# Reshaping a minibinder against a Flavobacterium DUF5666 protein

The target, from a Flavobacterium DUF5666 domain-containing protein: MKKVLVLLVFFAFAETFAQDTISTKVITNFIGKDKFVKGKVVGVRKSTETNLITLNIDVAFPNNIFSVVVSEKLLNRLKIDYNKLKDKNIVVKGVIVNGKESGGLPSIINPQKFAIVK

The starting minibinder, 82 residues long: DFEKKLEKIEKKARKIKRRLRKLLKKKKSYIVRAFIRSNIRQLRSLLRIVRKLRKRGSSNKELIEQLQEIVIAADDFVQEYD

Co-folded model of the target and the binder:
């Protein structure tokens, strides 16, 4: 039963990604909206001040366009080593916030869902 | 069985939400504050859903697990940053 349930959830999740996911190219059109966003992790930084992990998506610093901020505990629960995230494709779900909250950059902070995709 | 789980989820969500509000008063970092506000927003949404499910008496295991995951994540954050 548990194995069958896990498979069904996985299929539903993958199908949702394909139909409702936006790219970072249109991110500024969706400020304040709760969206699935896909992209490639091109930069990874752990803050020594806060211990939070910042992922730059599609475009690296200093011209970065979108970031994802996660706790290391979230990644550890997903069995993801943040040091191995660079160059991975991911999908995240969350509210896209104004850069004032994230230092002037559109971001998803504390995403509801986080997955590495192929 | 689902009603008892929903009641526990609601109580824990309210407790964690109170702790997050207190933590927001203490933290000055913009990004940490944004994390706190994000957790509060997710718990507020969860509480709306839980109240509706309890009022109508309908639920399912998959939805309960999704609600529990939100509470667990918020609790983990509070324990780490408090």
């Amino acid at each position: 039963m548990k194995k069958v349930l896990v498979l069904l959830v996985f299929f539903a999740f993958a199908e949702t990604f394909a139909q409702d996911t936006i790219s970072t190219k249109v991110i500024t059109n969706f400020i304040g909206k709760d969206k699935f966003v896909k992209g490639k992790v091109v930069g990874v930084r752990k803050s020594t001040e806060t211990n939070l992990i910042t992922l730059n998506i599609d475009v690296a610093f200093p011209n970065n366009i979108f970031s994802v901020v996660v706790s290391e505990k979230l990644l550890n629960r997903l069995k993801i080593d943040y040091n191995k995230l660079k160059d991975k494709n991911i999908v995240v779900k969350g509210v896209i916030v104004n850069g004032k909250e994230s230092g002037g950059l559109p971001s998803i902070i504390n995403p509801q869902k986080f997955a590495i995709v192929k | 069985d689902f009603e008892k789980k929903l009641e526990k989820i609601e109580k824990k969500a309210r407790k964690i939400k109170r702790r997050l509000r207190k933590l927001l008063k203490k933290k000055k970092s913009y990004i940490v504050r944004a994390f706190i506000r994000s957790n509060i927003r997710q718990l507020r949404s969860l509480l709306r859903i839980v109240r509706k499910l309890r009022k109508r008496g309908s639920s399912n295991k998959e939805l309960i697990e999704q609600l529990q995951e939100i509470v667990i994540a918020a609790d983990d954050f509070v324990q780490e940053y408090d």

The site centers on a hydrophobic patch of target strands, formed by L52, V69, V70 and I109. The binder's second helix covers it with I31, A34 and F35, while S38, N39 and Q42 hydrogen-bond to neighboring target N110. The third helix faces positively charged target K73 and R77.

All structures and binding effects here are computational estimates that only experiments could confirm. Each round mutates the working design, the best so far, and is compared with it.

## Helix 3 and the polar surface around target N110

Round 1 introduces L46->A/Q66->F, and computed binding goes up. Position 46 has no lasting target contact with either side chain. Q66 has none either, but F66 rests against target K113, plausibly using the lysine's hydrocarbon stem, although the mutations' effects cannot be separated. Both enter the working design.

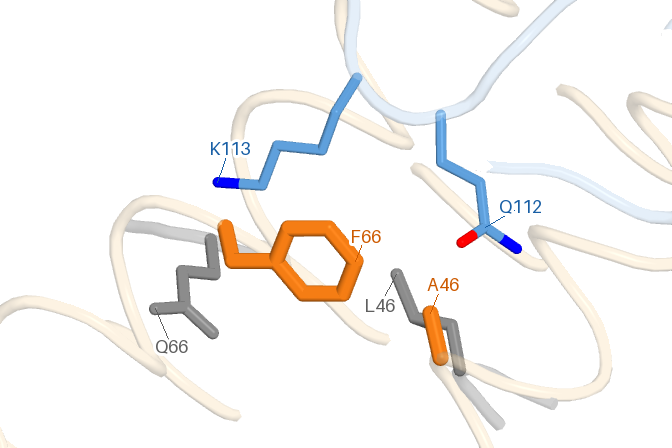
Q66->F and L46->A with target Q112 and K113, showing old side chains in gray, new ones in orange and target residues in blue. Dashes in these pictures mark polar contacts in a single prediction; some don't hold up in repeat predictions, and the text doesn't count them.

Round 2 tries S45->E/K55->R/A73->N, which ranks higher. Positions 45 and 55 form no stable contacts before or after. Where A73 only grazes target R77, the longer, polar N73 hydrogen-bonds to target R77 and N110, a possible source of the gain. All three mutations carry forward.

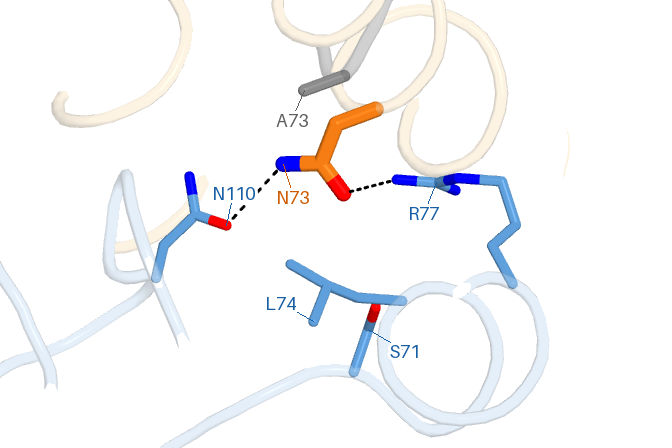
A73->N with target S71, L74, R77 and N110.

In round 3, S38->F/R41->A/S59->T/I72->L gives a far poorer predicted binder. It cannot be placed reliably, so only the old contacts offer clues. S38 hydrogen-bonds to target N110, R41 and I72 lean on target V95 and R77 respectively, and S59 has no regular partner. A phenyl ring cannot replace serine's hydroxyl and may crowd the site. The set is discarded.

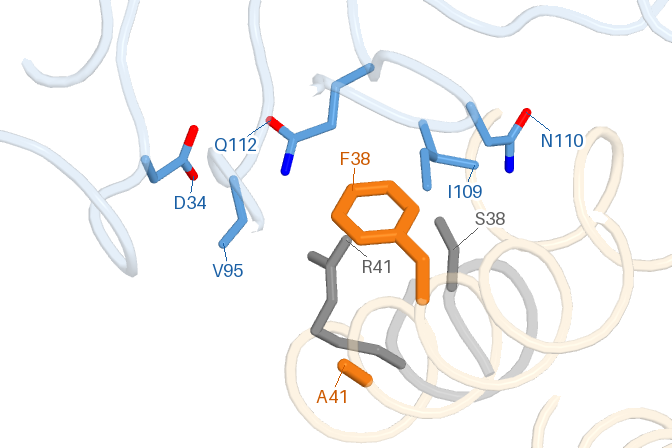
S38->F and R41->A with target D34, V95, I109, N110 and Q112.

Round 4, K5->Q/R56->T/F66->T/D76->E, is computed to be favorable. T66 replaces packing against target K113 with a hydrogen bond. E76 retains the salt bridge to target R77, though here it lacks D76's contact with target K73. Elsewhere, binder E69 gains a salt bridge to target K113, and I70 settles against target Q112. Positions 5 and 56 remain unengaged. Polar partners may suit target K113 better than a ring does, and all four mutations stay.

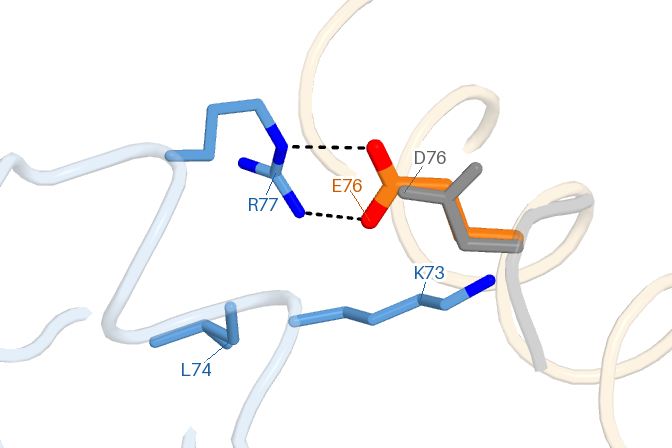
D76->E with target K73, L74 and R77.

With I49->A/F77->T in round 5, predicted affinity is higher. Neither old residue holds a target contact, nor does A49, and T77 only brushes target N110. However, binder F35 now reaches target S71, and its backbone hydrogen-bonds to target N110, while S38 switches its bond from that asparagine's side chain to its backbone. The smaller residues may let helix 2 seat differently. Both are kept.

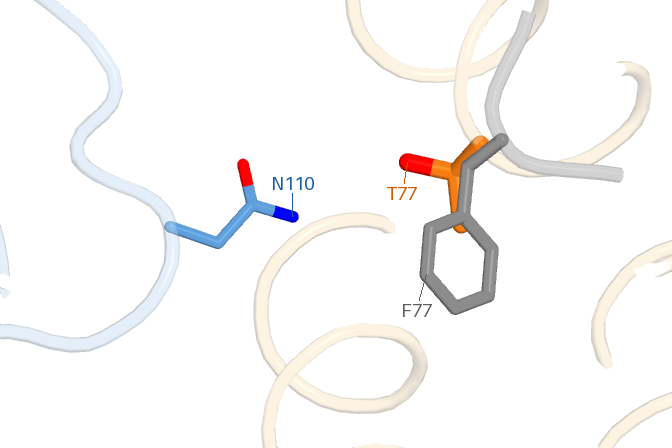
F77->T with target N110.

## The hydrophobic patch and the binder's periphery

Round 6 brings A34->M/F35->I/I70->L/N73->D, and computed binding goes down sharply, leaving no trustworthy model of the complex. In the working design, F35 spans the patch, A34 fits against target E101 and I109, I70 meets target Q112, and N73 hydrogen-bonds to target R77. Losing the broad ring while enlarging its neighbor could spoil the fit, but no mutation is tested alone. None is retained.

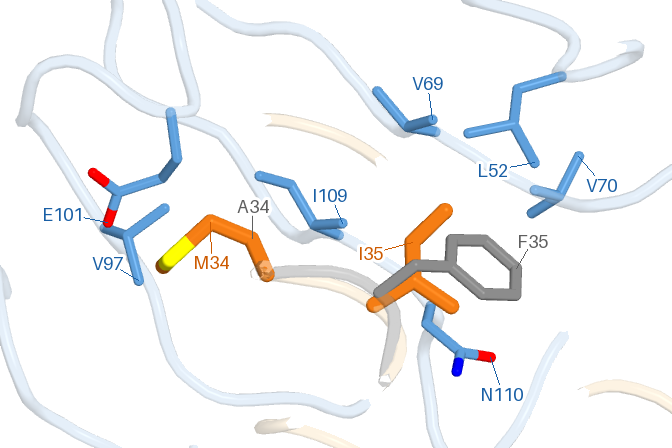
F35->I and A34->M, superimposed on the earlier design's pose, with target residues including L52, V69, E101 and I109.

Round 7 tests D1->S/K17->L, and the ranking is essentially unchanged. These positions, at the N-terminus and in helix 1, have no persistent target contact in either form, which fits the result. The working design stands.

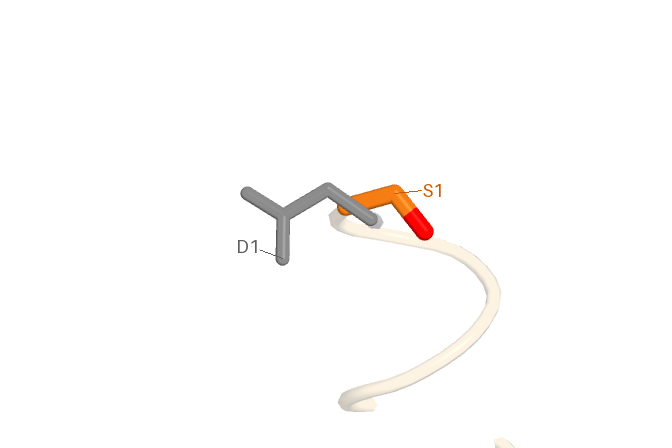
D1->S, with the old binder overlaid on the new pose and no target residue near enough to draw.

In round 8, S29->R/S58->G leaves predicted affinity about level. Neither loop serine engages the target, nor does G58, but R29 lies against target E49 and forms a salt bridge. Binder Y30 gains a hydrogen bond to the backbone of target E101, while A34 loses touch with that residue. The changes may cancel, or a peripheral charge pair may add little in water. Neither mutation is adopted.

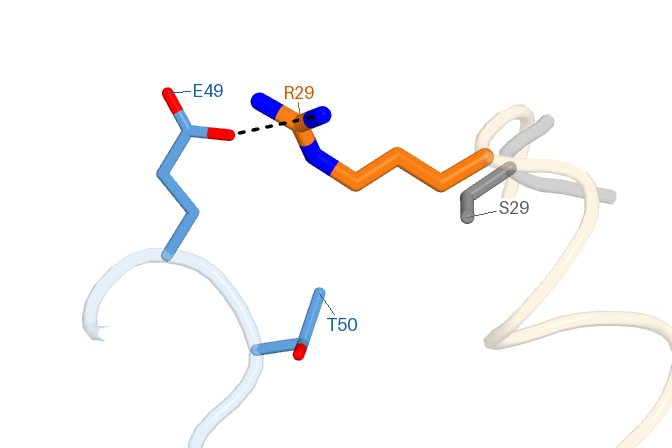
S29->R with target E49 and T50.

Round 9 combines I31->V/S38->G/Q42->I/E80->N and ranks far lower. The variant's placement is too uncertain to read. Valine shortens a side chain covering target L52, V69 and I109. Glycine and isoleucine remove polar groups that bond around target N110, and glycine also tends to destabilize helices. N80 lacks the charge for E80's salt bridge to target K73. Any of these could contribute, and all are dropped.

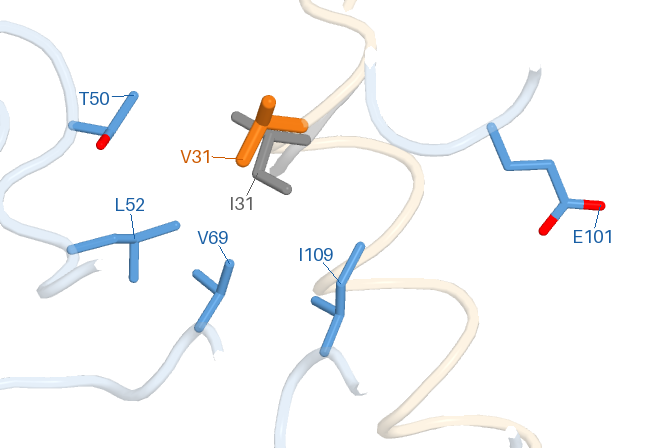
I31->V with target T50, L52, V69, E101 and I109.

Round 10, I31->Y/F35->V/E76->W, is computed to be strongly unfavorable. No dependable binding arrangement emerges. The neighbors that share target L52, V69 and I109 change shape together, one growing and one shrinking, while tryptophan removes the charge paired with target R77. Hydrophobic character alone seems insufficient, and the working design is unchanged.

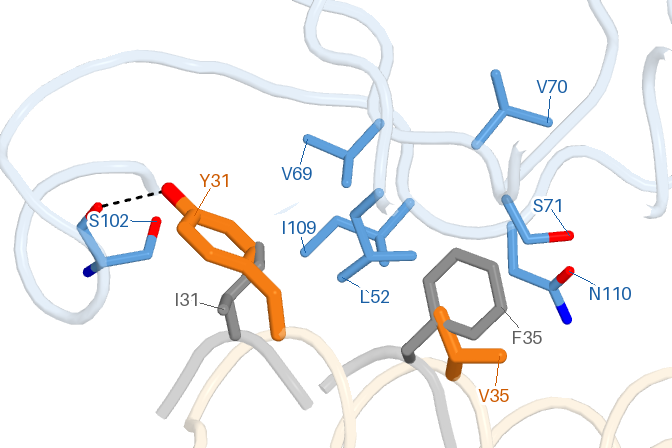
F35->V and I31->Y with target residues including L52, V69, V70 and I109.

## From the rim of the site to its center

After R41->Y/E80->H in round 11, predicted affinity is much lower. Y41 preserves the contact with target V95 and adds a hydrogen bond to target D34, and binder E45 no longer sits near that like charge. But H80 merely skims target T50 and N51, whereas E80 hydrogen-bonds to target N51 and pairs with target K73. Binder E76 also loses target K73, and Y81 its bond to the backbone of target T50. These helix 3 losses apparently outweigh the gains, and the pair is set aside.

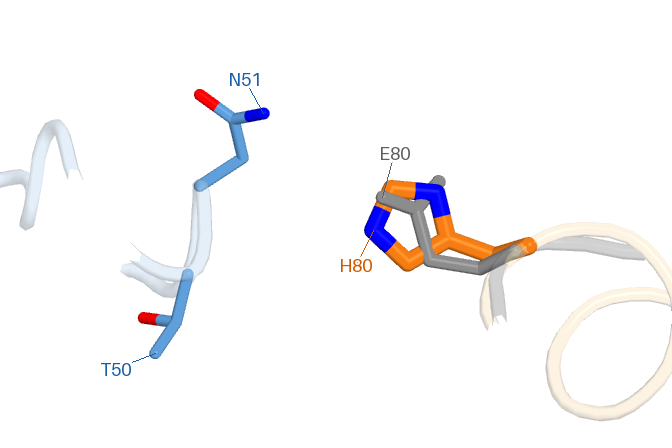
E80->H with target T50 and N51, the old binder overlaid on the new pose.

Round 12 pairs S29->R/Q79->E, and computed binding hardly moves. R29 again reaches target E49, this time without a salt bridge, and A34 again loses target E101. Position 79 has only glancing contact with target K73 as either amide or acid. Neither mutation carries forward.

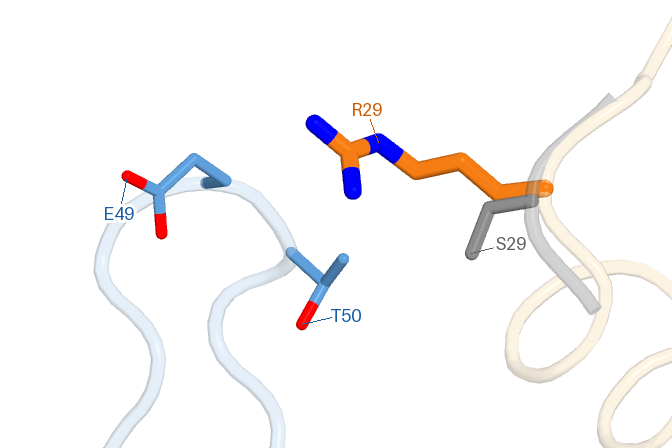
S29->R with target E49 and T50.

Round 13 makes Y30->S/K61->A/Q79->E, which ranks about the same. Y30's packing against target K100 gives way to a faint contact between S30 and target E101. E79 now rests on target K73, and position 61 remains unengaged. The ring at 30 appears dispensable, unless another mutation offsets its loss. The working design stays.

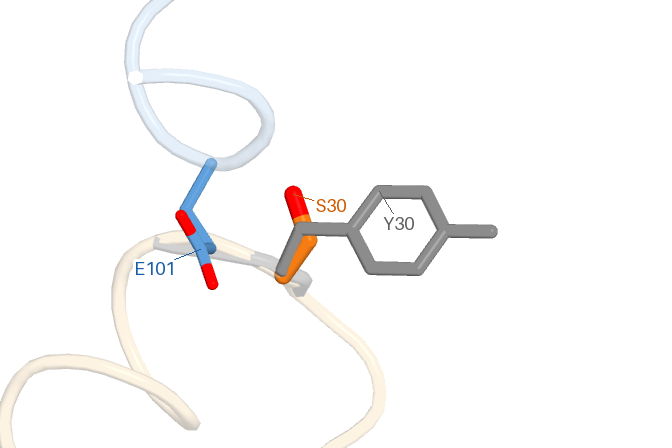
Y30->S with target E101, the old binder overlaid on the new pose.

In round 14, I31->F/R41->E/E69->D/Y81->G yields a much poorer predicted binder. Despite its size, F31 only grazes target L52 and E101. E41 loses target V95 and G81 loses target T50, although D69 keeps the salt bridge to target K113 and T66 gains packing there. Binder A34 leaves target I109, and both F35 and S38 lose hydrogen bonds to target N110, suggesting that helix 2 is unseated. The set is rejected.

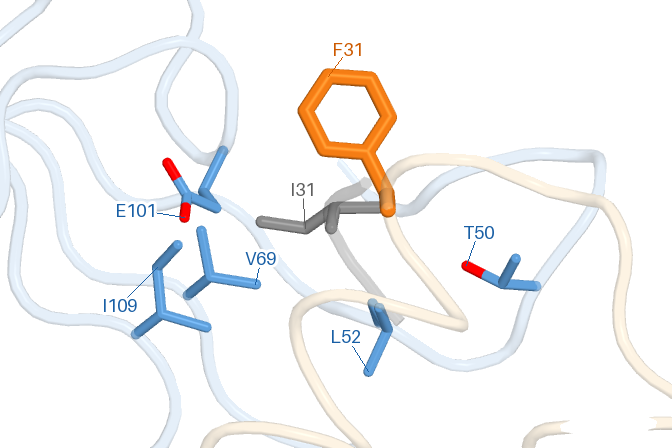
I31->F with target T50, L52, V69, E101 and I109.

Round 15 applies I31->W/E76->Y, and computed binding goes down steeply. W31 contacts target S102 instead of the hydrophobic patch. Y76 still lies against target K73 and R77 but cannot form a salt bridge. Binder Y30 gains bonds to the backbone of target K100 and E101, and S38 packs against target I109, yet A34, F35 and S38 suffer the same losses as in round 14. That recurrence suggests large rings at 31 disturb the central fit. Neither mutation is kept.

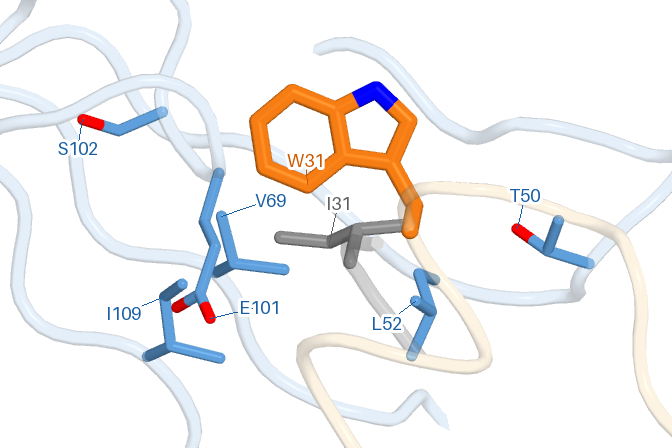
I31->W with target residues including L52, V69, S102 and I109.

Round 16, E76->D/E80->Y, ranks lower. D76 keeps the salt bridge to target R77 and the contact with target K73, but no longer packs against the arginine. Y80 meets target N51 and S71 and hydrogen-bonds to the former's backbone, giving up the salt bridge to target K73. Shorter reach, lost charge or both may explain the decline, and the pair is not adopted.

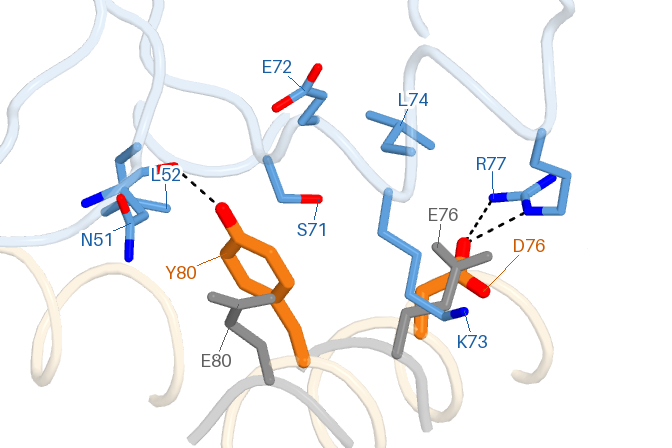
E80->Y and E76->D with target residues including N51, S71, K73 and R77.

## The whole interface

The best design is the one from round 5, a far better predicted binder than the start. It carries K5->Q/S45->E/L46->A/I49->A/K55->R/R56->T/Q66->T/A73->N/D76->E/F77->T.

Its sequence: DFEKQLEKIEKKARKIKRRLRKLLKKKKSYIVRAFIRSNIRQLREALRAVRKLRRTGSSNKELIETLQEIVINADETVQEYD

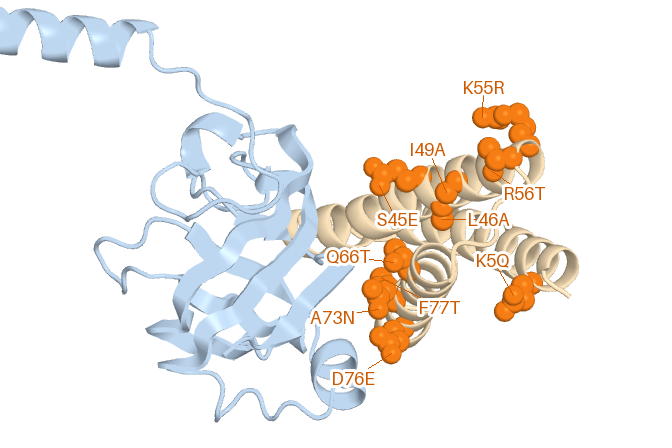
The final complex, with the target in pale blue, the binder in pale orange and side chains that differ from the start as orange spheres.

Because every round changes several residues, the preferences at each position are inferences. At the center, the predictions favor a closely fitted hydrophobic surface: isoleucine at binder position 31, a small residue at 34 and phenylalanine at 35, together covering target L52, V69, V70 and I109. Beside them, they favor polar S38, N39 and Q42, which hydrogen-bond around target N110.

Along helix 3, the predictions favor acids facing the target's bases: binder E69 with target K113, E76 with target R77, and E80 with target K73. Binder T66, N73 and Y81 add hydrogen bonds, and smaller side chains at 46, 49 and 77 accompany gains with little direct contact.

Added peripheral contacts at binder 29 or 79 bring no clear computed benefit. The changes to avoid, as far as the predictions go, are resizing I31, shrinking F35, removing the polar groups at 38 and 42, and neutralizing E76 or E80.